Interviewer: The target is a DUF504 domain-containing protein from Chloroflexota: MITLLVHINNAEPIKLDVDTVPEPTDSVLIGKNPREKTEREVGWIEDGVTTIVLPWHRINYIEILPAPSDETEFPMPFRDS

The starting antibody Fv, numbered sequentially along each chain, is: VH: EVQLVQSGAEVKKPGSSVKVSCKASGYSFITDAFSWVRQAPGQGLEWMGVIILIFDDINYAQKFQGRVTITADESTSTAYMELSSLRSEDTAVYYCARRNLLAEKSVTYWGQGTLVTVSS VL: NFMLTQPHSVSESPGKTVTISCTRSSGKIKYYAVQWYQQRPGSAPTTVIYEYKNRASGVPDRFSGSIDSSSNSASLTISGLKTEDEADYYCQSAAGMLNPGVFGGGTKLTVL

Designer: Every structure and binding change here comes from a model's prediction and assessment of the interface, with nothing measured.

Interviewer: What does L:A33S/L:A94R do?

Designer: On the binder's light chain, L:A33 lies against target D19, pairs backbones with it and hydrogen-bonds to target T20. L:A94 also rests on T20. The design ranks far worse, with no reliable placement on the target. Arginine may be too bulky there, though either swap could be responsible.

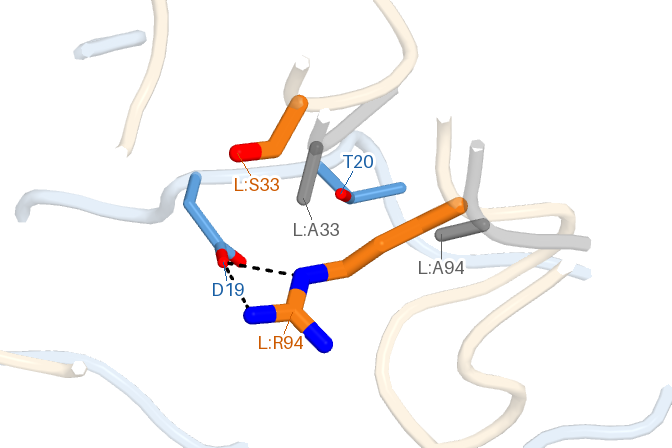
L:A33S/L:A94R beside D19 and T20, with old side chains gray, new ones orange and target residues blue. Here and below, any dashes link polar atoms that lie close in one sampled model; the text counts only contacts that most of the models share.

Interviewer: And H:D57F/L:A33Y, which also changes the heavy chain?

Designer: H:D57 hydrogen-bonds to S27 (unprefixed residues are the target's), and L:A33 sits against D19. This is predicted to bind much worse, and the complex becomes uncertain. Phenylalanine cannot make that side-chain bond, and tyrosine may crowd the paired backbones.

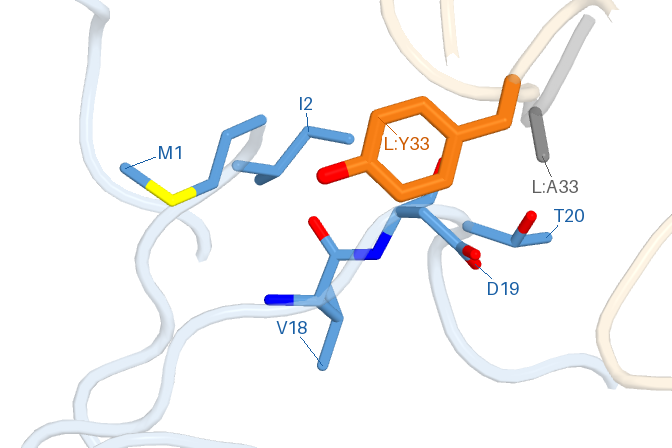
L:A33Y near V18, D19 and T20, overlaid on the starting pose.

Interviewer: How about H:A103Q/L:Y32L/L:L98Y?

Designer: H:A103 and L:L98 have backbone hydrogen bonds with K32 and D26, respectively, while L:Y32 contacts T20 and hydrogen-bonds to E23. The calculation strongly disfavors the design and settles on no clear arrangement. Losing the L:Y32 hydroxyl could matter, as could the added bulk elsewhere.

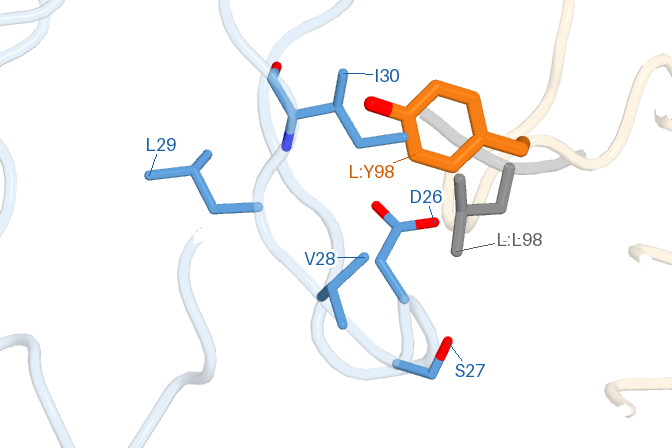
L:L98Y near D26 and S27, overlaid on the starting pose.

Interviewer: What happens with H:E104L/L:Y31L?

Designer: H:E104 has a backbone hydrogen bond with K32. L:Y31 pairs backbones with V21 and leans on V21 and I64. The swaps are predicted to weaken binding greatly. Without a dependable structure, the contacts offer no explanation.

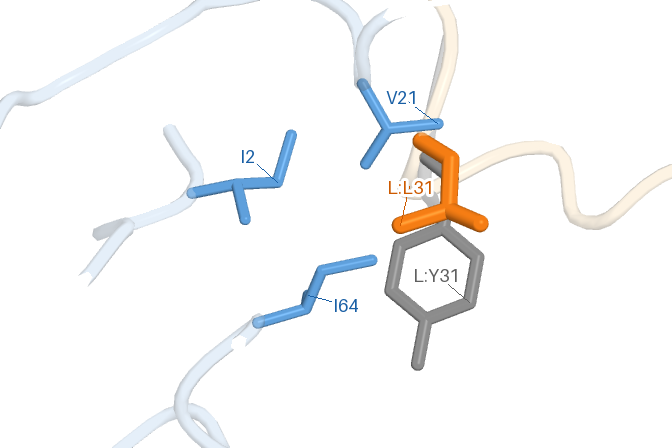
L:Y31L near I2, V21 and I64, placed on the starting pose.

Interviewer: And H:F55W/H:D57P/L:A33R?

Designer: H:F55 covers the hydrophobic V28 and V53, H:D57 bonds to S27, and L:A33 meets D19. This ranks far worse, with no trustworthy pose. Arginine might attract D19 but lack room, proline could distort its loop, and tryptophan may overfill the patch.

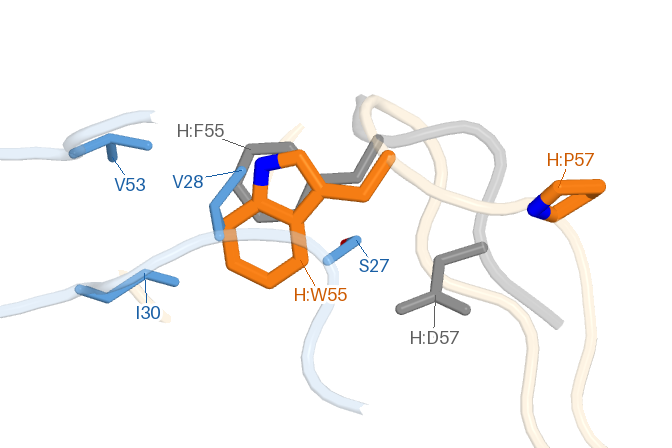
H:F55W/H:D57P near S27, V28 and V53, placed on the starting pose.

Interviewer: What about H:F55W/L:Y31I?

Designer: Both original rings touch nonpolar surfaces, H:F55 at V28 and V53, and L:Y31 at V21 and I64. The design is predicted to bind far worse, and its position is unresolved. Both replacements are hydrophobic, so shape may be the difficulty.

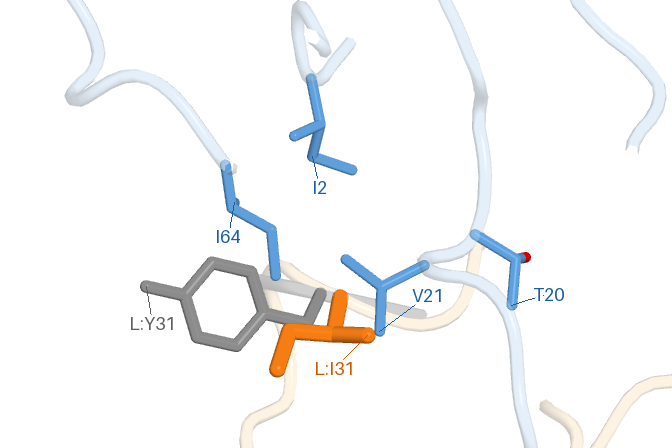
L:Y31I near V21 and I64, overlaid on the starting pose.

Interviewer: How does L:Y31L/L:M97Q fare?

Designer: L:Y31 contacts V21 and I64, while L:M97 nestles among V18, P22, D26, L29 and I30. This ranks better and becomes the parent sequence, the base for further swaps. L:L31 keeps the V21 contacts but loses I64. L:Q97 retains a backbone bond with D26 and adds hydrogen bonds to the backbones of T20 and I30, plausibly satisfying polar groups that methionine cannot. L:Y31L also appears in a disfavored design, so its partner swap matters.

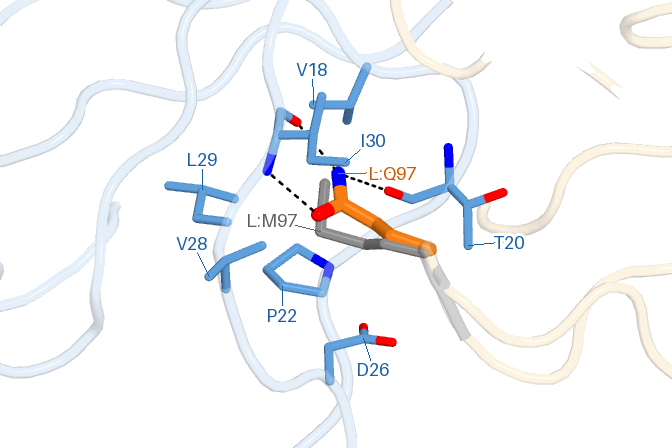
L:M97Q among T20, P22, D26 and I30.

Interviewer: What follows from H:L101I/H:E104W/L:Y52F?

Designer: In this parent, H:L101 rests on I30, H:E104 only grazes K32, and L:Y52 brushes M1. The calculation favors the design, making it the new parent sequence. H:W104 lies against K32, N33 and T50, with a backbone hydrogen bond to K32. H:I101 stays on I30, L:F52 skims D19, and L:L31 gains contact with I2. Tryptophan's broad face may explain the gain, but its share is not isolated.

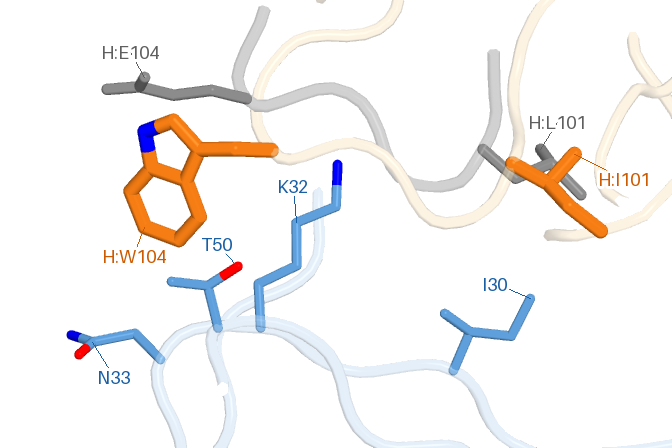
H:E104W/H:L101I beside I30, K32, N33 and T50.

Interviewer: And H:F55L/L:G96A?

Designer: H:F55 now spans V28, I30 and V53, while L:G96 lightly touches T20, E23 and D26. Predicted binding is much worse, with no convincing complex. Leucine may cover the patch poorly, or the light-chain loop may need glycine's flexibility.

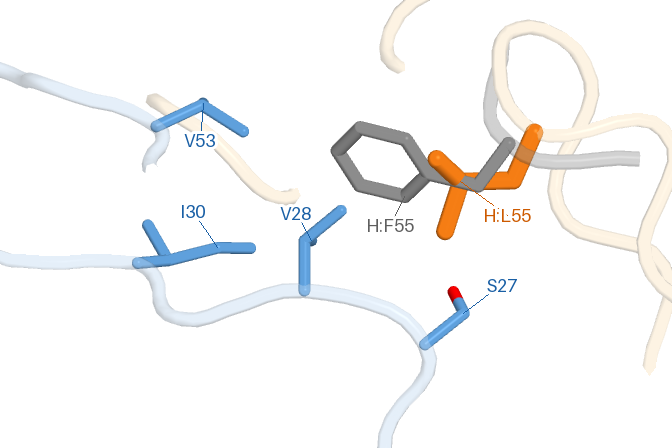
H:F55L near V28, I30 and V53, overlaid on the parent's pose.

Interviewer: What does L:K30G/L:A33Y/L:L98N do?

Designer: L:K30 forms salt bridges with D70 and E73, L:A33 pairs with D19, and L:L98 contacts D26 and S27. The design ranks far worse and cannot be placed reliably. Losing the positive charge, crowding D19 and giving up leucine's packing could all contribute.

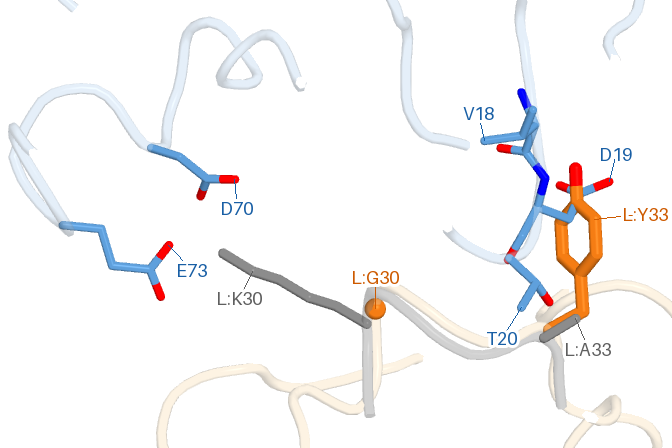
L:A33Y/L:K30G near D19, T20, D70 and E73, placed on the parent's pose.

Interviewer: How about L:Y32N/L:Q97N?

Designer: L:Y32 lies along T20, V21 and E23, hydrogen-bonding to E23, and L:Q97 bonds to the T20 and I30 backbones. The calculation strongly disfavors this pair, leaving the binding geometry uncertain. Asparagine can hydrogen-bond but may be too short to reach those partners.

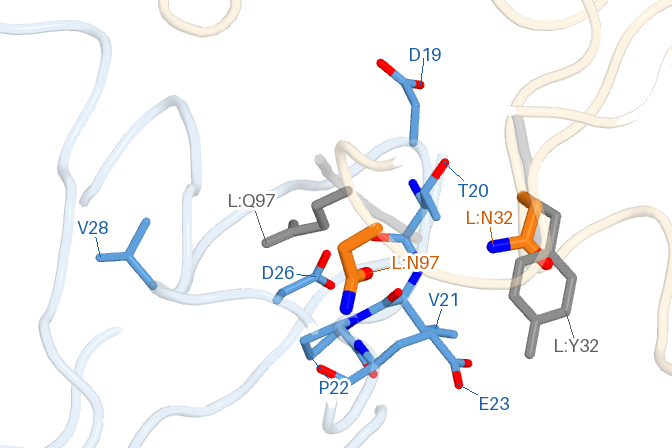
L:Y32N/L:Q97N near T20, P22, E23 and D26, overlaid on the parent's pose.

Interviewer: And L:Y32F/L:F52Y?

Designer: L:Y32 has that bond to E23, while L:F52 only skims D19. This is predicted to bind worse. L:F32 still touches V21 and E23 but loses the hydrogen bond and the T20 contact. L:Y52 remains marginal, so the missing hydroxyl at L:32 is the likelier cause.

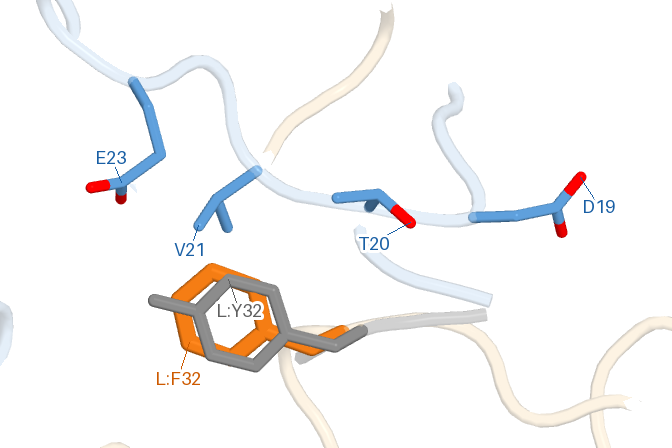
L:Y32F beside T20, V21 and E23.

Interviewer: What happens with H:L102Y/L:A33Y?

Designer: H:L102 fits against I30 and T51, with a backbone hydrogen bond to T51, and L:A33 engages D19 and T20. The design ranks far worse, without a credible pose. Either ring may be too large where the chains approach so closely.

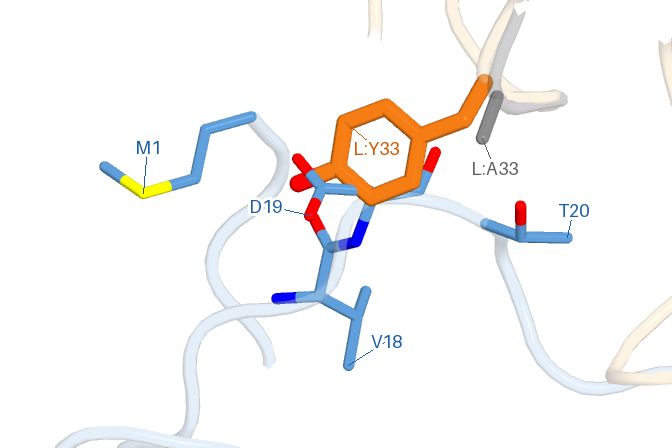
L:A33Y near M1, D19 and T20, placed on the parent's pose.

Interviewer: What about L:A33S/L:G96S?

Designer: L:A33 presses against D19, and L:G96 sits at the fringe of T20, E23 and D26. These swaps are predicted to weaken binding sharply, and no dependable arrangement emerges. Even a small polar addition may fit poorly, though the contacts cannot say at which position.

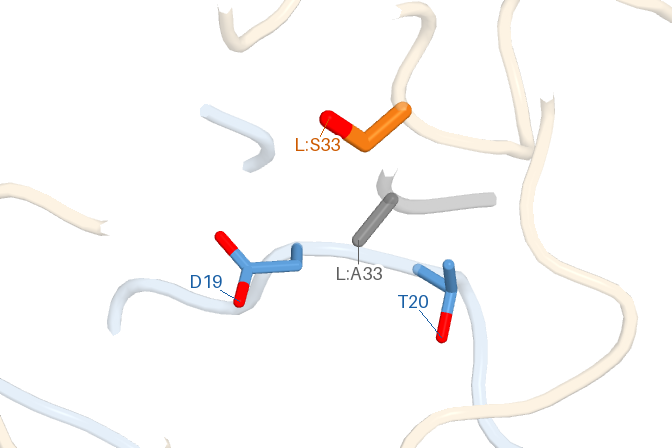
L:A33S beside D19 and T20.

Interviewer: How does L:K28I/L:Q97M fare?

Designer: L:K28 just reaches E73, and L:Q97 links the T20 and I30 backbones. The design is predicted to bind much worse. L:I28 has no consistent target contact. L:M97 settles among V18, P22, D26 and L29 but lacks glutamine's side-chain bonds. That again suggests the amide matters, although a second swap accompanies it here too.

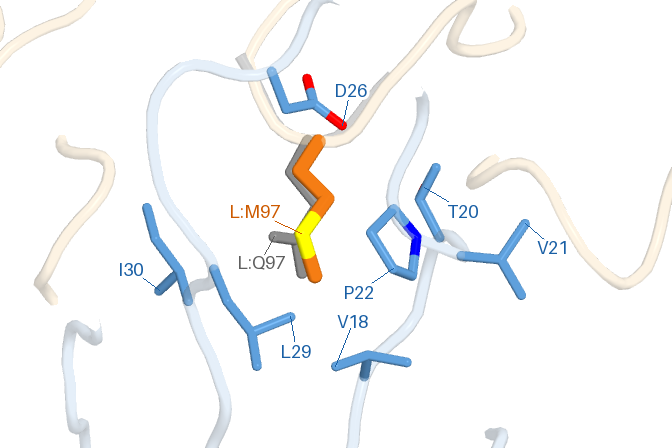
L:Q97M among V18, T20, P22, D26, L29 and I30.

Interviewer: And L:E51N/L:Q97Y?

Designer: L:E51 touches D19 despite their shared negative charge, and L:Q97 fits among T20, P22 and I30. The calculation heavily disfavors this design and gives no clear placement. Any relief of repulsion may be outweighed by putting a rigid ring in glutamine's space.

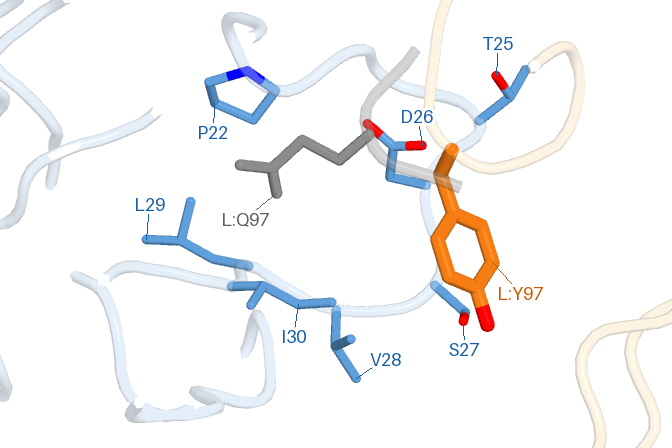
L:Q97Y near P22, D26 and I30, overlaid on the parent's pose.

Interviewer: What does H:D57T/H:R99K do?

Designer: H:D57 hydrogen-bonds to S27. H:R99, salt-bridged to D19 in the starting design, has no stable contact in this parent. The design ranks better and becomes the parent sequence. H:T57 only grazes S27, and H:K99 makes no lasting contact. The H:W104 backbone bond to K32 and the L:L31 contact with I2 disappear, so the contacts do not explain the gain. Removing a negative charge near an acidic target might help.

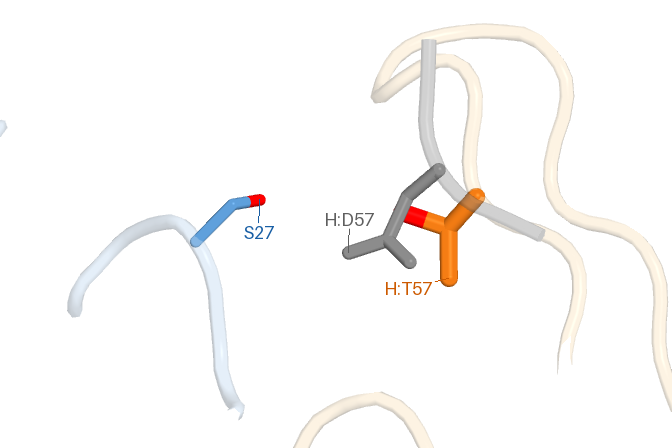
H:D57T beside S27.

Interviewer: Which design comes out best overall?

Designer: That one, carrying H:D57T/H:R99K/H:L101I/H:E104W and L:Y31L/L:Y52F/L:M97Q. It ranks far better than the start, and its interface is predicted with confidence. Its sequence is: VH: EVQLVQSGAEVKKPGSSVKVSCKASGYSFITDAFSWVRQAPGQGLEWMGVIILIFDTINYAQKFQGRVTITADESTSTAYMELSSLRSEDTAVYYCARKNILAWKSVTYWGQGTLVTVSS VL: NFMLTQPHSVSESPGKTVTISCTRSSGKIKLYAVQWYQQRPGSAPTTVIYEFKNRASGVPDRFSGSIDSSSNSASLTISGLKTEDEADYYCQSAAGQLNPGVFGGGTKLTVL

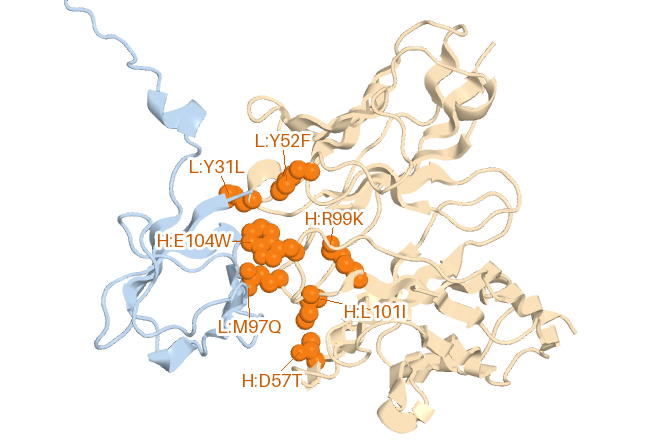
The whole final complex, with the target pale blue, the binder pale orange and side chains that differ from the start as orange spheres.

Interviewer: What does this target want from a binder?

Designer: The predictions favor close backbone pairing along D19 to V21, supplied by L:A33 and L:L31. They favor tyrosine at L:32, whose hydroxyl can reach E23, and glutamine at L:97, long and polar enough to link the T20 and I30 backbones. The best design also keeps L:L98 against D26 and a positive L:K30 opposite D70.

On the heavy chain, they favor well-fitted hydrophobic side chains: H:F55 over V28, I30 and V53, H:L102 against I30 and T51, and the broad H:W104 along K32 and N33. H:57 need not be acidic.

The calculation disfavors every design that enlarges L:A33, L:A94 or L:G96, replaces H:F55 or L:Y32, or gives up L:Q97. Those swaps always come with others, so the individual lessons remain inferences. Together, the predictions favor keeping side chains small where the chains meet tightly, and preserving the polar groups that reach the target's backbone and acidic residues.